# Reading a nanobody interface with EthD

The target is the bacterial ethyl tert-butyl ether degradation protein EthD: MVKIVFCLRRNPAMSTEEFQDYWRNRHASLVAERAASLGILRYVQSHRLQTAAFDYMADERGCHVPPYDGVAELWFGSEKVLTRTKAPPEAALEATRDLIADEARFIDLQNSPIFVAVEHEIL

The starting binder is a 125-residue nanobody: DVQLVESGGGLVQPGGSLRLSCAASGRDFEYLTMGWFRQAPGKAREFVVAISRFGGTKDAVSLEGRFTISRDNAKNTVYLQINSLRPEDTAVYYCASTIIWFGQNVDEPDSYAYWGQGTLVTVSS

This is the structural model for those sequences.
């Protein structure tokens, strides 16, 4: 099993609250409706908590890169699903176009890293 | 659906240059990855070059950089500039397109959902 990790920085034209609402209540539905067409087995959104009690965690470790506004994780059955050599069905092409277009509405894409990962369960 | 029409093929002399065009219609062009392939008589279809929706390119190493792809999103068109033409470049050249979801191999013909009819390039010996 592999996952896509998408580290989101919000569209700077949106407040944090607008970004969180759009992602959870608008974009999430688009992903869920298209999950089967794209082979997505699980989809999880992690929304950054803005509580002041957490502000010093990064400073205590010397972490100077600004945090992301959230992280999306999408699971797939295998790496082969992500690297297949066969043209996708029309439904998958449409799903891909719809999601890419919607991501541009709320994500600062140029500053949002995306990568593929494998999990190693330690605990 | 996407429809692709190639043009610009013809007869050229060795050492010459040629520019092929591929006009796309139908689906929103800005989301397409575009590729060029070629097929010489009696041979398998061969990858030439591809361009992502944002302009990143991959080309076949064996072609030694003689083939350059570019795109014009305002005209829904991709171009293939062929320089230093050789007799072995004689082939039917095909434009192809797809939407990349993940890490599909852009150098594999089977990764492409839409294909043009091809344009013939003949390099006289």
């Amino acid at each position: 099993m592999v996952k896509i990790v998408f580290c989101l920085r919000r569209n700077p034209a949106m407040s944090t609250e607008e970004f969180q609402d759009y992602w959870r209540n608008r974009h999430a539905s688009l992903v869920a409706e298209r999950a089967a067409s794209l082979g997505i087995l699980r989809y999880v959104q992690s929304h950054r908590l803005q509580t002041a009690a957490f502000d010093y965690m990064a400073d205590e470790r010397g972490c100077h890169v600004p945090p992301y506004d959230g992280v999306a994780e999408l699971w797939f059955g295998s790496e082969k699903v992500l690297t297949r050599t066969k043209a996708p069905p029309e439904a998958a092409l449409e799903a891909t176009r719809d999601l890419i277009a919607d991501e541009a509405r709320f994500i600062d894409l140029q500053n949002s890293p995306i990568f593929v990962a494998v999990e190693h369960e330690i605990l | 659906d996407v429809q692709l029409v190639e043009s610009g093929g013809g007869l050229v002399q060795p050492g010459g240059s040629l520019r092929l065009s591929c006009a796309a219609s139908g689906r929103d062009f800005e989301y397409l990855t575009m590729g060029w392939f070629r097929q010489a008589p009696g041979k398998a279809r061969e990858f030439v070059v591809a361009i992502s929706r944002f302009g990143g390119t991959k080309d076949a190493v064996s072609l030694e950089g003689r083939f350059t792809i570019s795109r014009d999103n305002a005209k829904n068109t991709v171009y293939l500039q062929i320089n230093s033409l050789r007799p072995e470049d004689t082939a039917v050249y095909y434009c192809a397109s797809t939407i990349i979801w993940f890490g599909q191999n852009v150098d594999e013909p089977d990764s492409y959902a839409y294909w043009g009819q091809g344009t013939l390039v003949t390099v006289s010996s």

In the starting model, the binder's CDR3 reaches target strand residues I4 and F76, helical residues L38, L82, E90, L93 and T96, and loop residue A87. CDR1 meets target E90, E94, R97, I100 and A101.

Every structure here is computed, and each mutation's effect is deduced from how a model rates the interface, with nothing measured. Numbering is sequential along each chain, not by an antibody scheme. Residues are the binder's unless marked as the target's, and each mutant is compared with the incumbent, the best design so far.

## D110->Q

Problem: What does D110->Q do in CDR3?

Solution: Predicted affinity holds steady, and the incumbent stays. Glutamine keeps the backbone hydrogen bond to target A87 and adds packing on target T85, while R27 loses its salt bridge to target E94. The backbone bond evidently needs no acidic side chain.

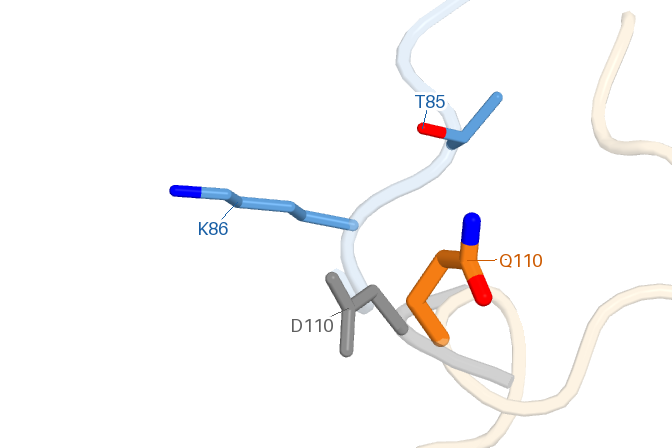
D110->Q near target T85 and K86, with the old side chain gray, the new one orange and target residues blue. These views use one predicted model apiece and draw its polar contacts as dashes; the description keeps to bonds found in a majority of the models.

## Y112->D

Problem: How does Y112->D, also in CDR3, fare?

Solution: The mutant is far less likely to bind, by the model, and has no reliable pose. Y112 only grazes target A87, so lost contact explains little. Its ring may instead support the loop's shape.

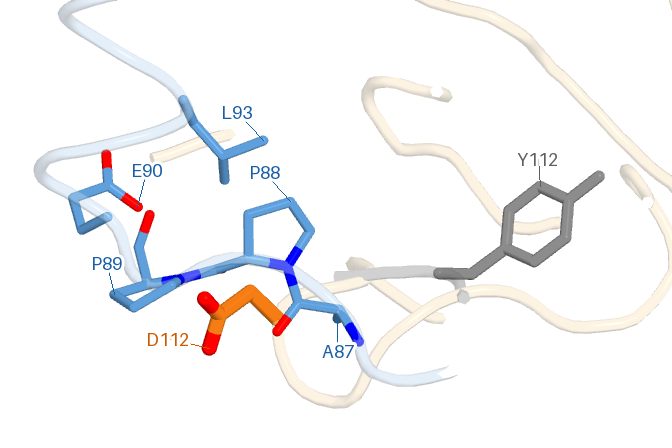
Y112->D overlaid on the incumbent's pose, with target A87, P88, P89, E90 and L93.

## G103->D and Y112->I

Problem: What follows from pairing G103->D with Y112->I in CDR3?

Solution: The calculation strongly disfavors the pair and cannot place it confidently. G103 forms a backbone hydrogen bond with target L82, where a side chain might not fit. Position 112 also loses its ring, so either mutation could be responsible.

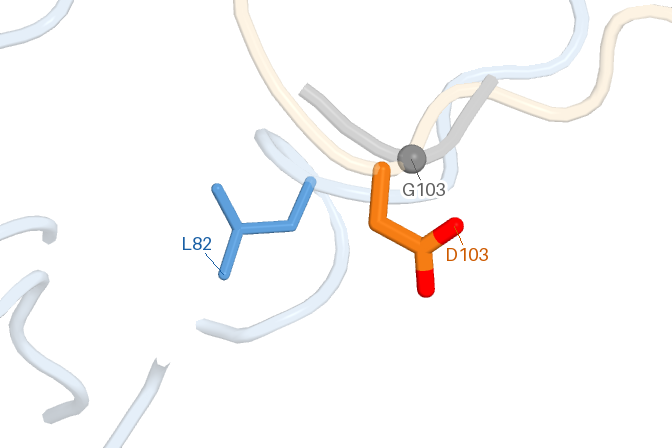
G103->D beside target L82.

## D110->L

Problem: How does the hydrophobic substitution D110->L compare?

Solution: It comes out level in the prediction and is not kept. Like aspartate and glutamine, leucine preserves the backbone bond to target A87.

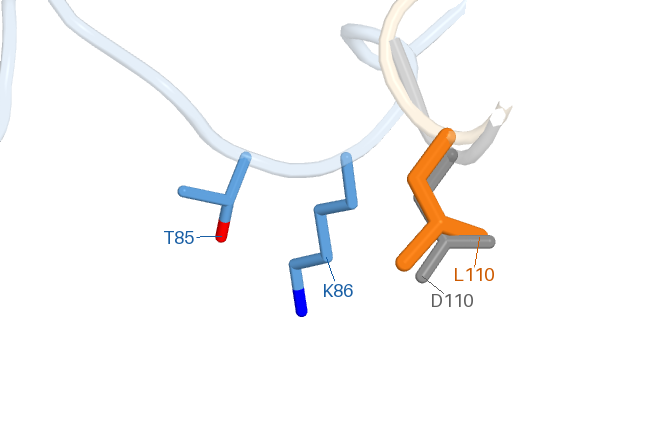
D110->L near target T85 and K86.

## R27->Y

Problem: What happens with R27->Y in CDR1?

Solution: Predicted affinity is about unchanged, so R27 stays. Arginine forms salt bridges with target E90 and E94 but sits near the like charge of target R97. Tyrosine gives up both the attraction and the repulsion and packs on that arginine, plausibly an even trade.

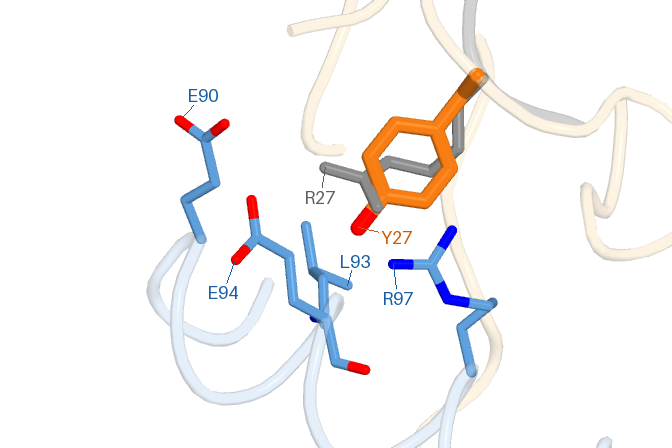
R27->Y among target E90, L93, E94 and R97.

## W101->I and A113->G

Problem: What comes of shrinking two CDR3 residues, with W101->I and A113->G?

Solution: The mutant is about as likely to bind, by the model, and is set aside. W101 rests on target L38 and T96, whereas isoleucine meets target P88, A92, L93 and T96. Glycine loses alanine's faint touch on target L93, Y114 stops packing there, and R27 loses its bridge to target E94. The new hydrophobic contacts may offset these losses.

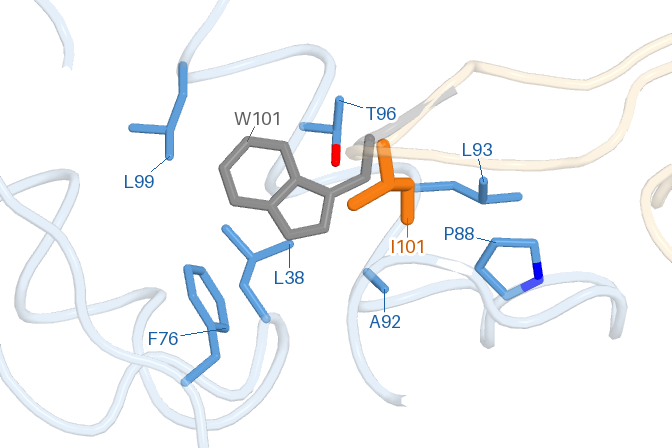
W101->I with target L38, F76, P88, A92, L93, T96 and L99.

## R27->D and Y31->R

Problem: How does CDR1 respond to R27->D with Y31->R?

Solution: This is expected to be a much weaker binder, with no trustworthy pose. Aspartate would face target E90 and E94, former salt bridge partners. Arginine replaces a ring packed on target R97, I100 and A101. Repulsion is plausible at both positions, but their effects cannot be separated.

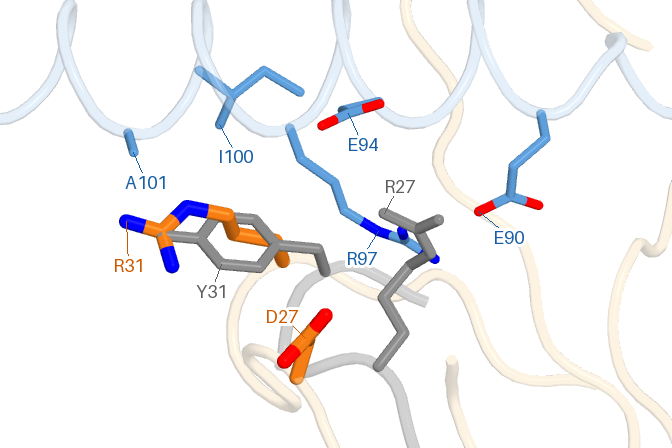
R27->D and Y31->R with target E90, E94, R97, I100 and A101.

## I100->L

Problem: What is the effect of I100->L in CDR3?

Solution: The calculation shows no preference, and the incumbent stands. Both isomers merely brush target T96 and target I100, so there is little contact to alter.

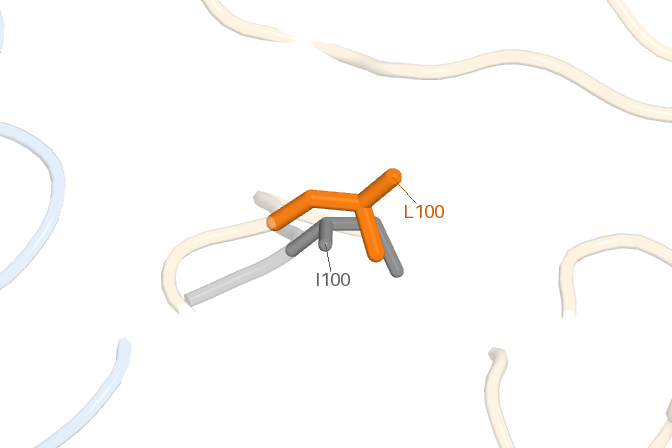
I100->L, with no target residue near enough to draw.

## S111->A and Y112->W

Problem: How do the CDR3 neighbors S111->A and Y112->W fare together?

Solution: Predicted affinity increases greatly, and this mutant becomes the incumbent. Serine only skims target residues 85 to 88, but alanine packs on target T85. Tryptophan, like tyrosine, hardly meets target A87. Elsewhere, I99 and G103 gain backbone hydrogen bonds to target R84, and A113 packs on target L93. The pair may seat the whole loop better, though neither mutation can be credited alone.

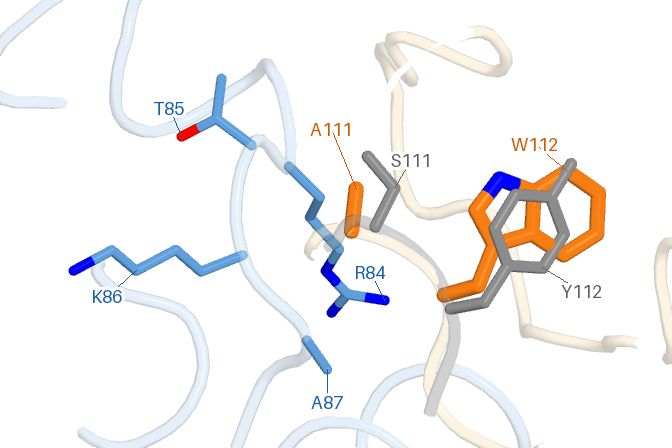
S111->A and Y112->W beside target R84, T85, K86 and A87.

## D110->E

Problem: What does one extra methylene do in D110->E?

Solution: The mutant falls far behind in the prediction. The backbone bond to target A87 survives, but three contacts go: F102 with target I114, G103 with target R84, and A111 with target T85. The longer acid may unsettle the loop. Glutamine and leucine were tolerated in the previous incumbent, so length alone is not an established cause.

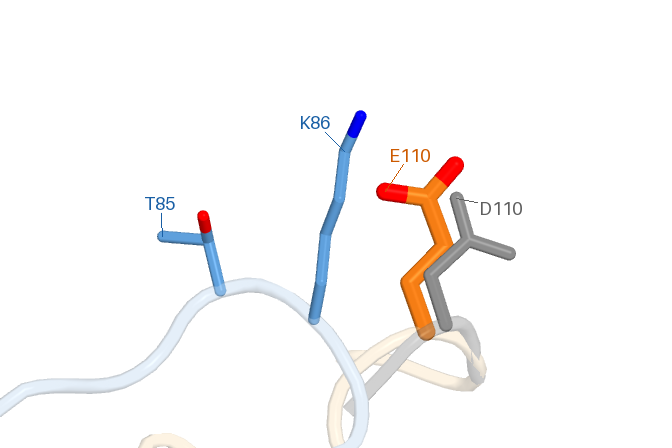
D110->E near target T85 and K86.

## L32->D

Problem: What about L32->D in CDR1?

Solution: Predicted affinity decreases. Neither residue touches the target consistently, yet D28 loses its packing on target R97. The effect is probably indirect, with leucine helping to hold CDR1 in shape.

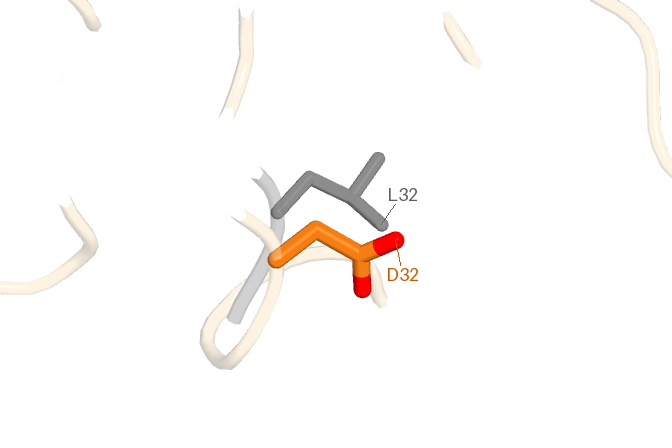
L32->D, with no target residue within drawing range.

## T98->V and F102->L

Problem: Where do T98->V and F102->L leave CDR3?

Solution: The calculation disfavors them. Position 98 stays marginal, adding a faint touch on target P88 to one on L93. Leucine retains phenylalanine's contacts with target I4 and F76 but trades target L82 and I114 for V81. N105 gains a backbone bond to target R84, while I99 loses its own and its packing on target L93. Leucine may fill this hydrophobic patch less well, though valine could share the cost.

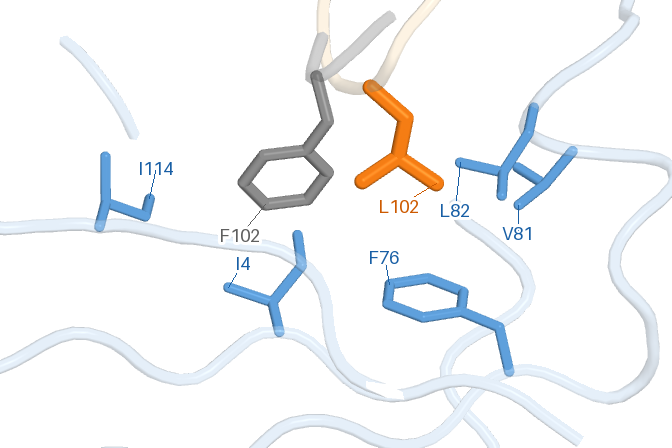
F102->L among target I4, F76, V81, L82 and I114.

## R53->L and A113->V

Problem: What results from R53->L in CDR2 with A113->V in CDR3?

Solution: Binding is much less likely, by the model, and no dependable pose emerges. R53 only grazes target I100, while A113 packs on target L93. Valine might crowd that contact, but the pair leaves the cause open.

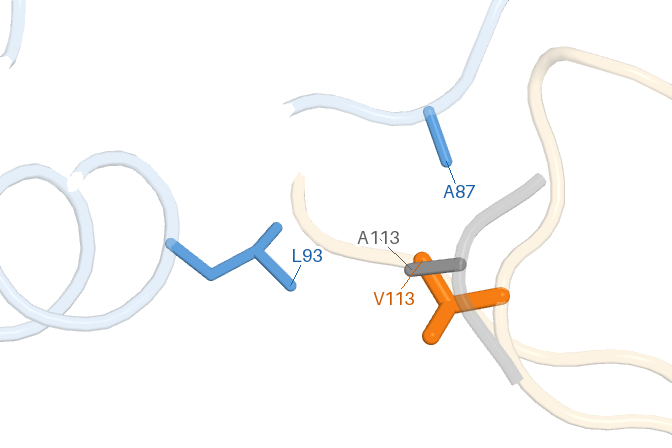
A113->V beside target A87 and L93.

## I100->D and G103->Q

Problem: How does CDR3 take I100->D with G103->Q?

Solution: Predicted affinity drops sharply, and the pose is uncertain. Aspartate puts a charge where isoleucine lightly touches target R84, T96 and I100. Glutamine adds bulk where glycine's backbone bonds to target L82 and R84. Both mutants replacing G103 fare badly, but each carries a second mutation.

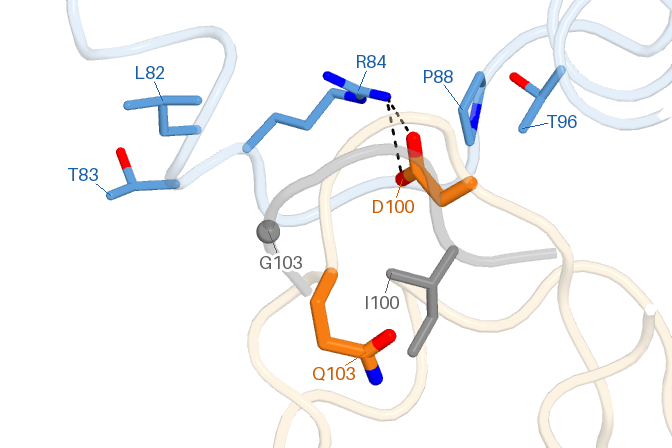
I100->D and G103->Q with target L82, T83, R84, P88 and T96.

## N105->S

Problem: What does N105->S do in CDR3?

Solution: It comes out ahead in the prediction and joins A111 and W112 in the new incumbent. Asparagine scarcely reaches target T83 and R84. Serine makes a backbone hydrogen bond with target R84 and packs on target T85, although F102 loses target I114. The smaller side chain probably lets the backbones approach.

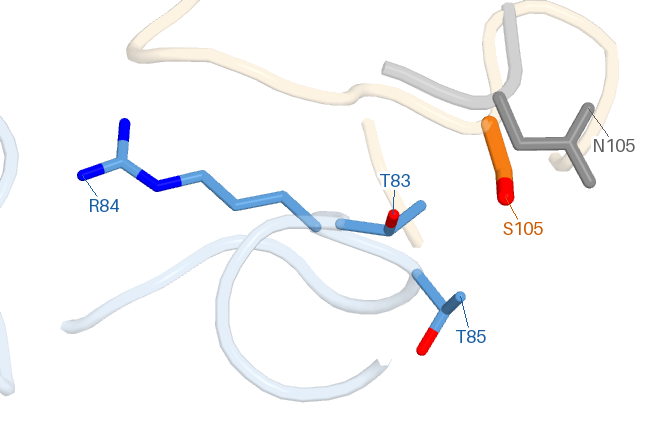
N105->S beside target T83, R84 and T85.

## R53->I and I99->W

Problem: How does R53->I in CDR2 combine with I99->W in CDR3?

Solution: A far weaker binder is expected. Position 53 loses its faint contact with target I100. Tryptophan keeps target L93 and R97 but loses I99's packing on target T96 and backbone bond to target R84. A113 and Y114 both come off target L93. The bulky ring may push the loop away, though R53->I could contribute.

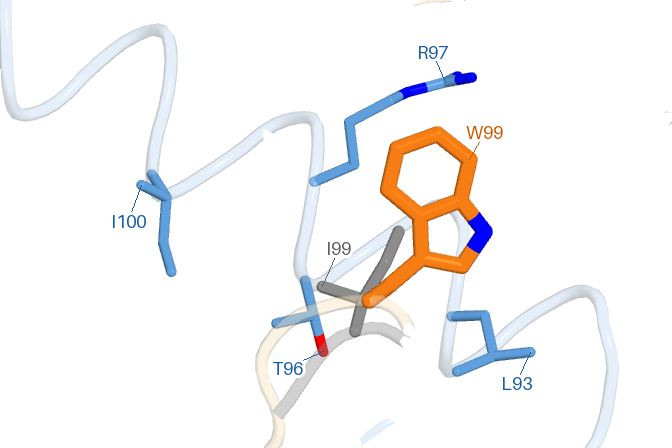
I99->W with target L93, T96, R97 and I100.

## A113->V

Problem: What does A113->V do by itself?

Solution: The mutant is less likely to bind, by the model. Valine keeps alanine's packing on target L93 and adds target A87, and F102 regains target I114. However, Y114 loses its hydrogen bond to target E90, perhaps displaced by the added bulk. The decline is milder than with R53->L in the previous incumbent, hinting that R53 matters too.

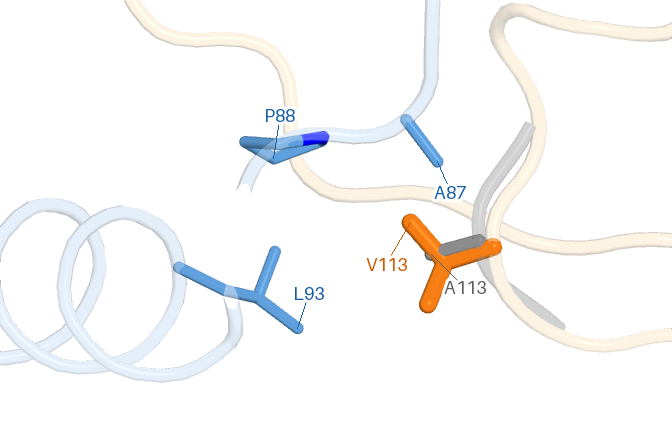
A113->V with target A87, P88 and L93.

## F102->Y

Problem: What does adding a hydroxyl through F102->Y change?

Solution: Predicted affinity stays about the same, and F102 remains. Tyrosine preserves the packing on target I4, F76 and L82 and adds target I114. Either ring appears to suit the patch.

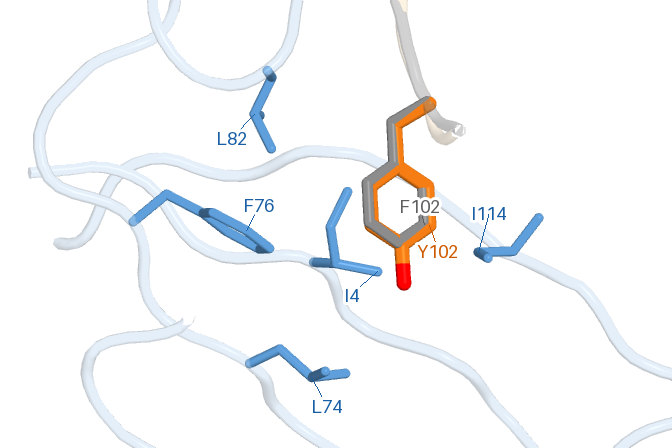
F102->Y among target I4, L74, F76, L82 and I114.

## What EthD asks of a binder

The best design carries N105->S, S111->A and Y112->W. Its interface is confidently modelled, and it is expected to be a much stronger binder than the start.

Its sequence is: DVQLVESGGGLVQPGGSLRLSCAASGRDFEYLTMGWFRQAPGKAREFVVAISRFGGTKDAVSLEGRFTISRDNAKNTVYLQINSLRPEDTAVYYCASTIIWFGQSVDEPDAWAYWGQGTLVTVSS

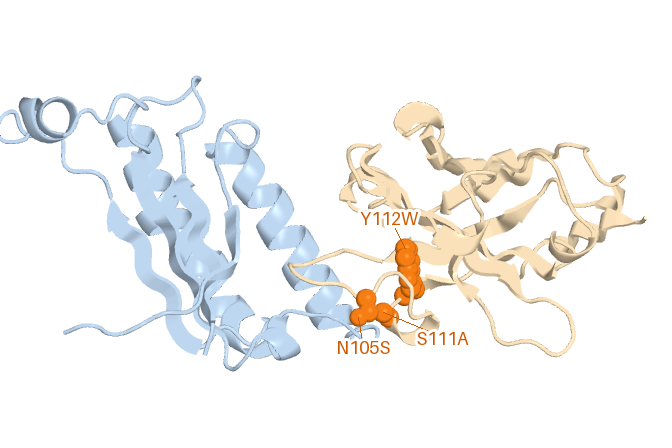
The final complex, with the target pale blue, the binder pale orange and the mutated side chains as orange spheres.

The predictions favor a CDR3 lying close along the target's 82 to 87 stretch, with backbone hydrogen bonds from I99, G103, S105 and D110. Small residues at 105 and 111 pack on target T85. Glycine at 103 and an aromatic at 112 appear in every well-rated design, perhaps because they shape the loop.

Hydrophobic side chains carry much of the remaining interface. Phenylalanine or tyrosine at 102 covers target I4, F76 and L82. I99 and W101 meet target T96, though isoleucine at 101 is tolerated alongside G113. A113 and Y114 rest on target L93, and Y114 hydrogen-bonds to target E90. In CDR1, D28 pairs with target R97 while Y31 packs on target R97, I100 and A101.

The calculation disfavors aspartate at 32 or 112, glutamate at 110 and valine at 113. Evidence from paired mutations also cautions against bulk at 99 or 103, aspartate at 100, leucine at 102, replacing R53, and like charges facing the target from CDR1. Throughout, the model seems to reward a well-seated loop more than an extra side-chain contact.